# A minibinder against a helical face of Variovorax chorismate mutase

The surface covered by this binder lay mostly along one helical stretch of a chorismate mutase from an unclassified Variovorax. A histidine and an arginine sat toward one end, alanines formed a low strip through the middle, and a phenylalanine and a leucine stood out toward the other end.

Target sequence: MHDVDAELVRLRGEIDAIDEQVGALLAHRFARTDALGAFKALAGEAAVDPRRQLQRKQLLHEMAGRHRLPLDLVVGLFDRIKEEVVRRHRAAGCGDHAPDA

The starting design, a 92-residue minibinder, met this face with its second and fourth helices: PESEEELEEESEEEREERKEALMEALIEIIEEMIELYGLSDEEFLEEFEELVEKFEEAGDLEEKKEYIFEAYRLVQREIEEHERERERERRR

Predicted complex (target, then binder):
Amino acid sequence: MHDVDAELVRLRGEIDAIDEQVGALLAHRFARTDALGAFKALAGEAAVDPRRQLQRKQLLHEMAGRHRLPLDLVVGLFDRIKEEVVRRHRAAGCGDHAPDA
Amino acid sequence: PESEEELEEESEEEREERKEALMEALIEIIEEMIELYGLSDEEFLEEFEELVEKFEEAGDLEEKKEYIFEAYRLVQREIEEHERERERERRR
């Protein structure tokens, strides 16, 4: 019965649309972290901020709970995103920035 | 007399060159934000271009820095307005 097949097509389209939104949000995020890295480098010598790192970890834990997401998924996702942020900062000559803002 | 600074850190000249390069990179980043968010308001774009021209014409690094901060704040405000407009459209 093709009613099930039609519903599958629609659901895949909805997932594709969500994926597009995720991609756009990620691009917006990289633009902001690019700017942040350049501003910190321009201001000079802002070292690793351990308080922000701790605050960031707590925010990720709360976000995972709020959205009912597995914590290991959330942590892994943002670790991978941070790797790209660091790569971008190095490529732009912004110095070494340990964590994302 | 300034050789001691060169022996321990960047020279003053090298530091100023690095700051200038970072400010140029910031202009490029801000321009990419304009494209990424699709910011197209004519009055905004004219205002942004004027700030970039002032940045390019400034001979003093502190003056250049002030124009960059002003340009960034301008773009941030425009992004916020753009996001509010998109939110209103979704609610309609």

All structures and binding outcomes here were predicted, and none was measured. Each trial altered the best design so far, called the reference, and was compared with it.

## Around the target's His28

The first trial made Tyr37Glu in the binder's second helix, where the tyrosine had rested against the target's His28. This binder was predicted to bind more strongly than the start and became the reference. Glu37 formed a hydrogen bond to His28 and a salt bridge with the target's Arg32, while the backbone of binder Leu36 gained its own hydrogen bond to His28. A carboxylate probably suited this polar, basic patch better than a ring did.

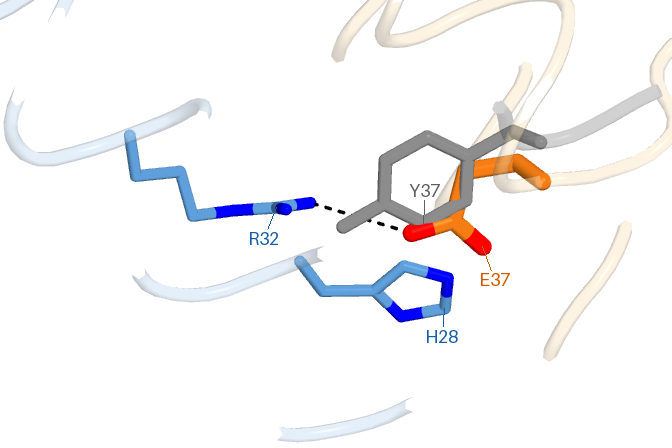
Tyr37Glu beside the target's His28 and Arg32, with the old side chain in gray, the new one in orange and target residues in blue. Only one of the repeated predictions is pictured each time, with dashes for its possible hydrogen bonds; the text goes by what most predictions agree on, which may be fewer bonds.

Leu36Ser changed the neighboring leucine, which lay against the target's Ala27 and His28. The computed outcome was a large loss, and the leucine stayed. The binder could no longer be placed reliably, so there were no new contacts to read. Serine was presumably too small and polar to cover the same surface.

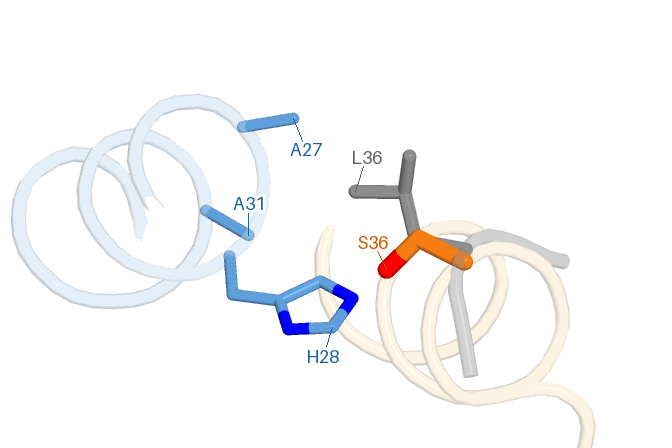
Leu36Ser with the target's Ala27, His28 and Ala31.

## Around the target's Phe39

Ile30Phe replaced a second-helix residue that had no steady contact with the target. After this substitution the binder was expected to bind more tightly, and it became the reference. The new ring reached the target's Phe39, likely burying aromatic surface that the shorter isoleucine had left uncovered.

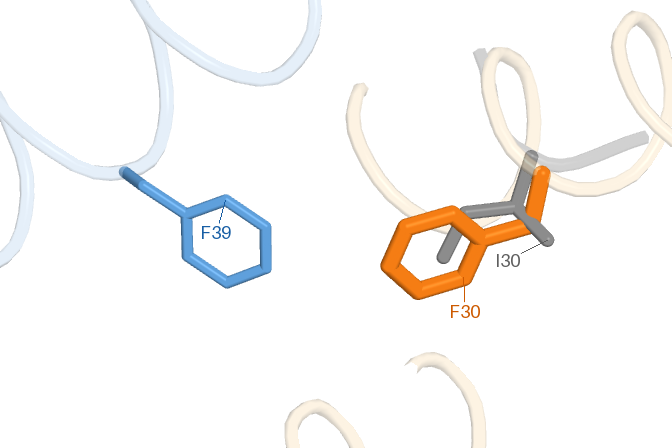
Ile30Phe with the target's Phe39.

In Glu6Trp + Tyr72Phe, the first-helix glutamate had no lasting partner on the target, while the fourth-helix tyrosine touched target Phe39. The modelled association seemed to improve, and both substitutions were carried forward. Trp6 made no steady contact, Phe72 stayed against Phe39, and binder Ile68 regained a contact with that ring seen in the starting design. Losing the hydroxyl may have let the nonpolar cluster settle, but neither substitution was tested alone.

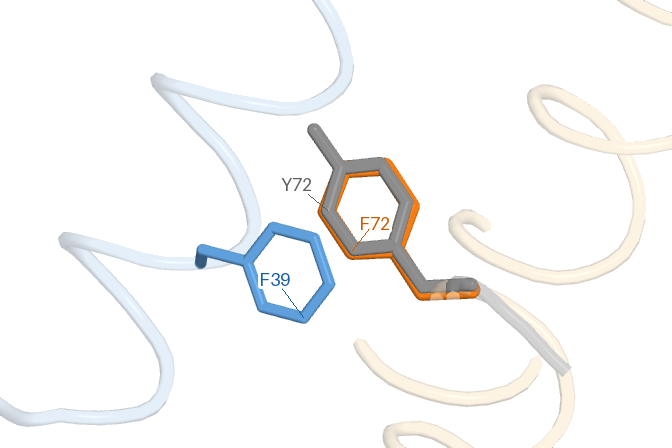
Tyr72Phe with the target's Phe39.

## Along the alanine strip

Ile29Lys put a charge where the binder's isoleucine had covered the target's Asp34 and Ala35. This binder was predicted to bind far more weakly than the reference and was set aside. Lys29 formed a salt bridge with Asp34, but it left Ala35 and came near the target's positively charged Arg88. Binder Glu37 also settled against target His28. The gains apparently could not offset the repulsion and the lost nonpolar fit.

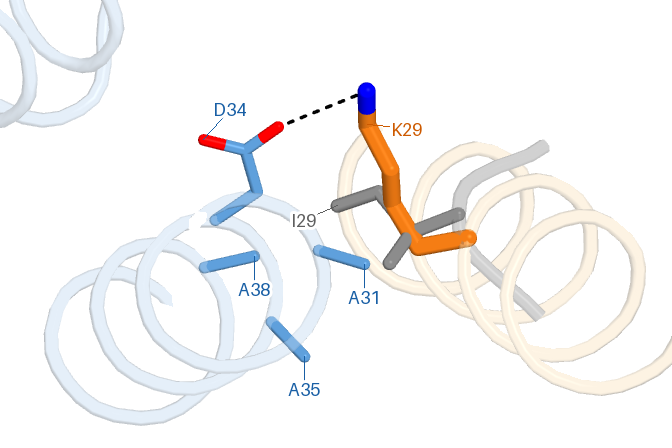
Ile29Lys with the target's Ala31, Asp34, Ala35 and Ala38.

Ile29Leu exchanged the same isoleucine, over target Asp34 and Ala35, for its isomer. The predicted result was a large loss, leaving the reference unchanged. Leucine touched both residues too, so the contacts did not explain the drop. The site may depend on the exact shape of isoleucine, which branches closer to the backbone.

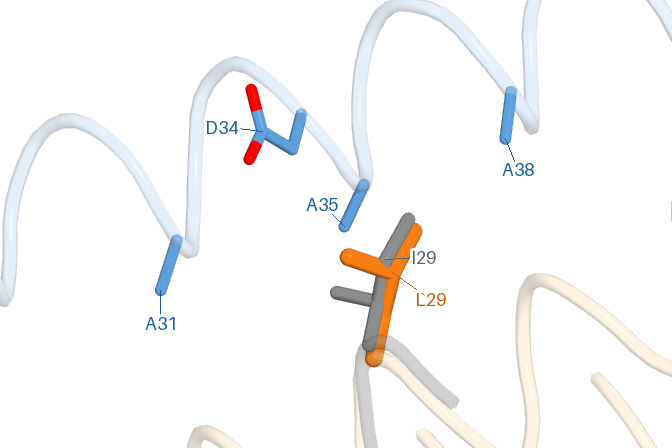
Ile29Leu with the target's Ala31, Asp34, Ala35 and Ala38.

Leu26Ile + Leu36Phe altered two second-helix leucines, the first nestled among the target's Ala35, Ala38 and Phe39, the second on its Ala27 and His28. Afterward the binder was expected to bind much more loosely, and the pair was dropped. No dependable arrangement of the complex emerged. Either the shifted branch or the bulkier ring could have kept the helices from sitting close.

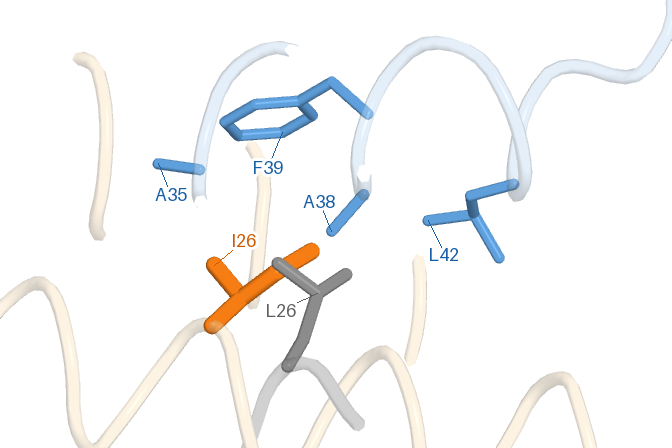
Leu26Ile with the target's Ala35, Ala38, Phe39 and Leu42.

Ile29Phe + Leu36Met returned to the isoleucine over target Asp34 and Ala35 and the leucine over target Ala27 and His28. The computed association seemed to deteriorate sharply, so neither was kept. The binder's position was again uncertain. Longer side chains may have fitted poorly on this shallow surface, though their effects could not be separated.

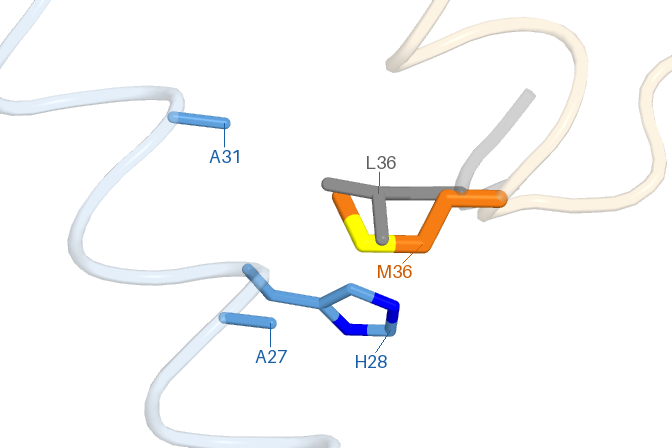
Leu36Met with the target's Ala27, His28 and Ala31.

## Toward the target's Leu42

Lys19Trp replaced a second-helix lysine that leaned on the target's Leu42. Predicted binding was far weaker than for the reference, and the lysine remained. Trp19 still touched Leu42, so the contacts offered no explanation. The much larger ring had found no additional partner.

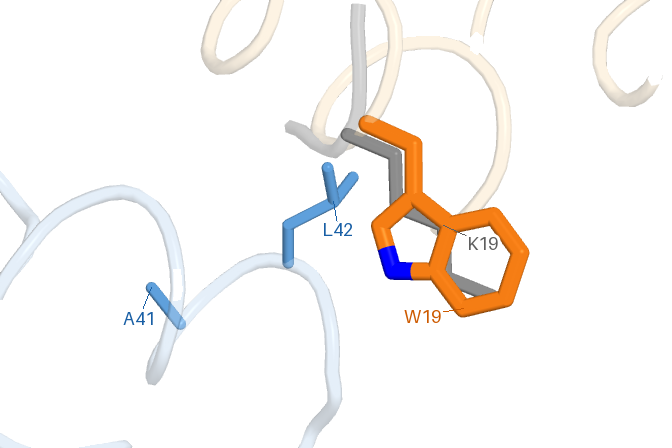
Lys19Trp with the target's Ala41 and Leu42.

Ile68Met changed a fourth-helix residue lying against the target's Phe39. The computed outcome was about a wash, and the reference stood. Met68 kept that contact, while binder Lys65 lost touch with target Leu42. A flexible nonpolar chain seemed an adequate stand-in here.

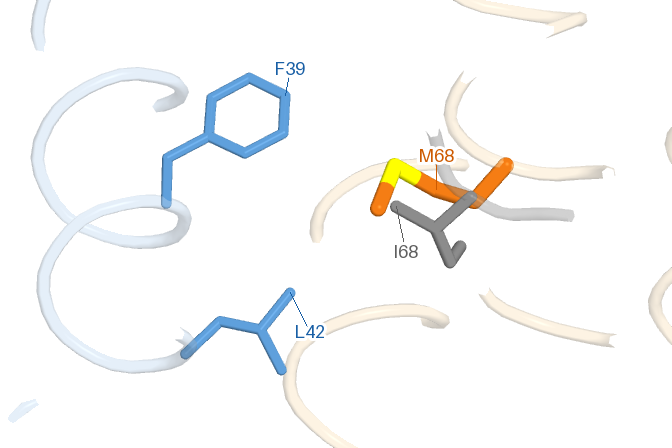
Ile68Met with the target's Phe39 and Leu42.

Met23Glu + Leu36Phe replaced the methionine on the target's Leu42 and the leucine on its Ala27 and His28. The binder was then expected to bind far more loosely, and both were discarded. The prediction gave no trustworthy placement. A carboxylate beside Leu42 could be costly, but Phe36 had already appeared in another losing pair and might have been enough by itself.

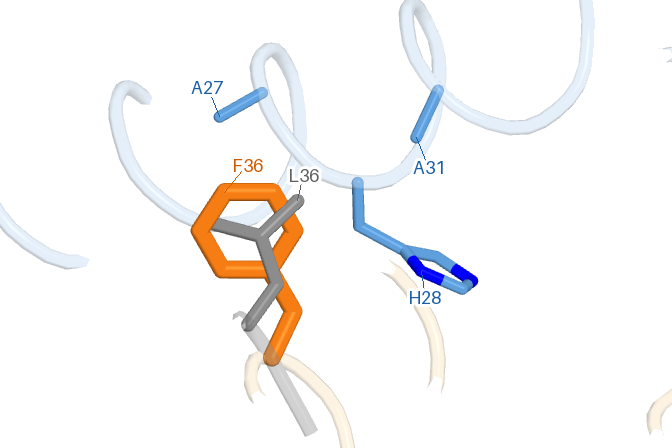
Leu36Phe with the target's Ala27, His28 and Ala31.

Leu22Ile + Ala25Tyr changed a leucine touching the target's Ala41 and Leu42 and, one turn along the second helix, an alanine with no steady contact. The modelled association seemed to improve, and this design became the reference. Ile22 kept both partners and added target Ala38. Tyr25 stretched from Ala38 to the target's Ala92 and the loop residue Cys94, and a close approach between two acids, binder Glu32 and target Asp34, disappeared. Broader coverage and less repulsion were plausible reasons, with the credit belonging to the pair.

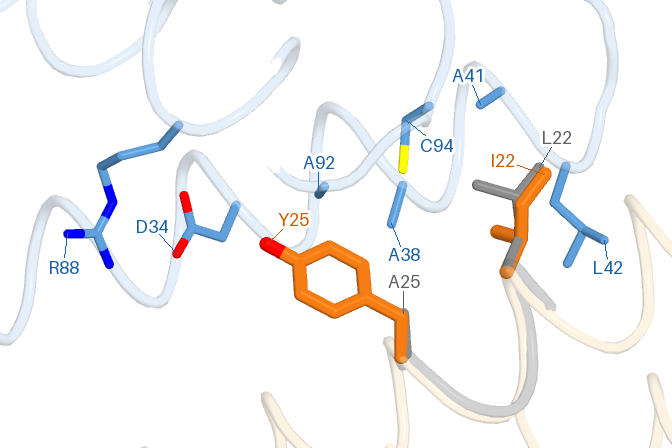
Leu22Ile + Ala25Tyr with the target's Asp34, Ala38, Ala41, Leu42, Arg88, Ala92 and Cys94.

## The binder's periphery

Ser11Thr + Arg91Ala changed a loop residue and one near the end of the fourth helix, neither in steady contact with the target. This binder was predicted to bind about as strongly as the reference, which was retained. The new residues did not engage the target either, probably explaining the indifference.

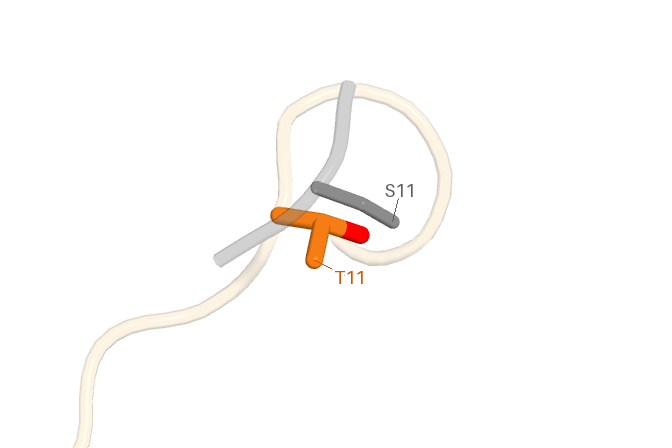
Ser11Thr, with no target residue near enough to be drawn.

Pro1Glu + Glu4Pro swapped two residues at the binder's amino terminus, both without a stable partner on the target. The predicted outcome was essentially a wash, and the swap was not adopted. Neither gained a contact. Proline can break a helix, but is often tolerated near the start of one.

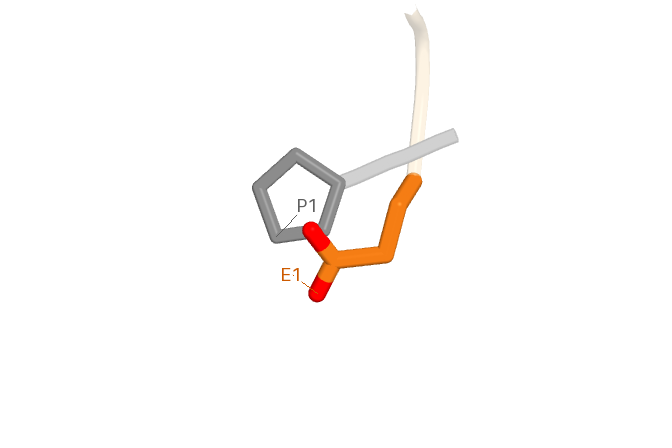
Pro1Glu, with no target residue close enough to be shown.

## The center of the face and the target's Arg32

Leu26Gln put an amide in place of the leucine seated among the target's Ala35, Ala38 and Phe39. The binder was then expected to bind much more loosely, so the leucine stayed. Gln26 held only Ala38, binder Met33 lost its contact with target Arg32, and binder Glu32 again approached target Asp34. The polar group likely could not reproduce leucine's fit in this nonpolar hollow.

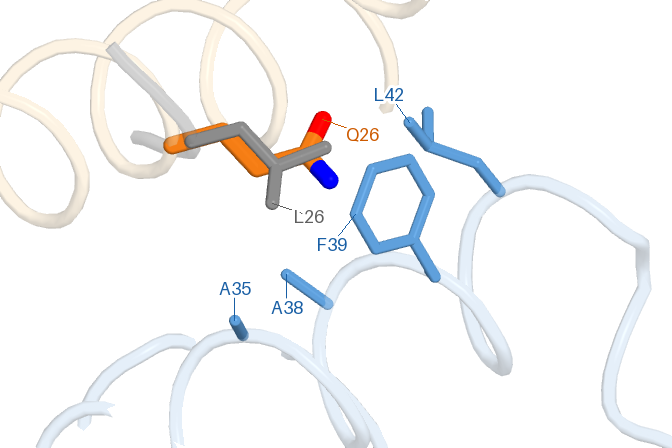
Leu26Gln with the target's Ala35, Ala38, Phe39 and Leu42.

Leu26Ser + Ile79Val shortened that same leucine and a fourth-helix isoleucine that grazed the target's Arg32. The computed association seemed to deteriorate greatly, and the reference was kept. Val79 still brushed Arg32, while Ser26 only skimmed target Ala38 and Leu42. The binder's Ile22, Tyr25 and Phe30 lost the target's Ala41, Ala38 and Phe39, respectively, although binder Phe72 picked up target Ala35. An unfilled hollow may have loosened its surroundings, but the serine was never tried alone.

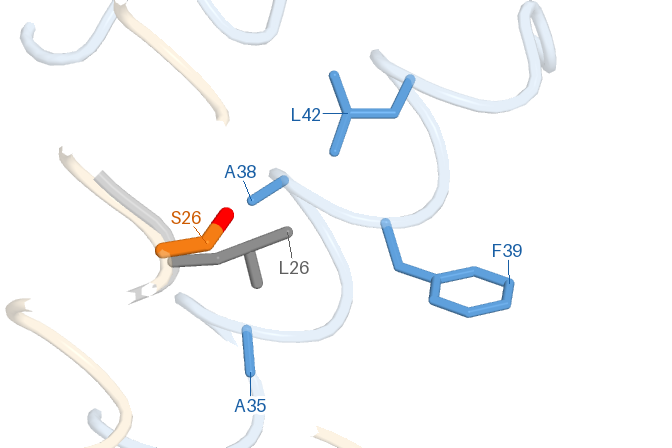
Leu26Ser with the target's Ala35, Ala38, Phe39 and Leu42.

Leu36Tyr + Ile79Glu replaced the leucine on target Ala27 and His28 and the isoleucine at the edge of target Arg32. Predicted binding was far weaker than for the reference, and the pair was rejected. Glu79 made a salt bridge with Arg32, and binder Met33 reached target Ala31. Tyr36 kept both of leucine's partners but lacked the backbone hydrogen bond to His28, and binder Phe30 left target Phe39. The larger ring may have displaced the helix, though a cost from Glu79 could not be excluded.

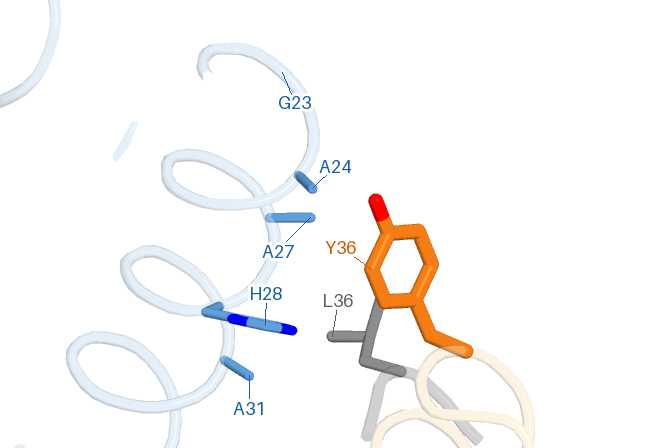
Leu36Tyr with the target's Gly23, Ala24, Ala27, His28 and Ala31.

## The interface as a whole

The best design carried Glu6Trp + Leu22Ile + Ala25Tyr + Ile30Phe + Tyr37Glu + Tyr72Phe. It was predicted to bind far better than the start, with a confidently modelled interface.

Final sequence: PESEEWLEEESEEEREERKEAIMEYLIEIFEEMIELEGLSDEEFLEEFEELVEKFEEAGDLEEKKEYIFEAFRLVQREIEEHERERERERRR

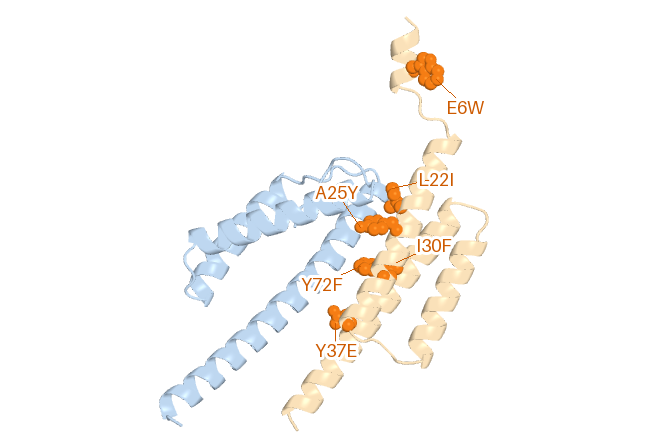
The final complex, with the target in pale blue, the binder in pale orange and the side chains that differ from the start as orange spheres.

The predictions favored a binder helix laying closely fitted aliphatic side chains along the target's alanines: Leu26, Ile29 and Leu36. Around the target's Phe39 they favored a nonpolar cluster of binder Phe30, Ile68, Phe69 and Phe72, with methionine tolerated at 68. The binder's Lys19, Ile22, Met23 and Lys65 surrounded target Leu42, and its Tyr25 extended the footprint to target Ala92 and Cys94. At the polar end, the preference was for glutamate at binder position 37, facing target His28 and Arg32.

The changes to avoid, by these predictions, were polar side chains at binder positions 26, 29 and 36, and tryptophan at 19. Nonpolar character alone was not enough, since even leucine at 29 fared badly, as did every pair with a longer or bulkier residue at 36. A new salt bridge accompanied a gain only where the central nonpolar contacts survived.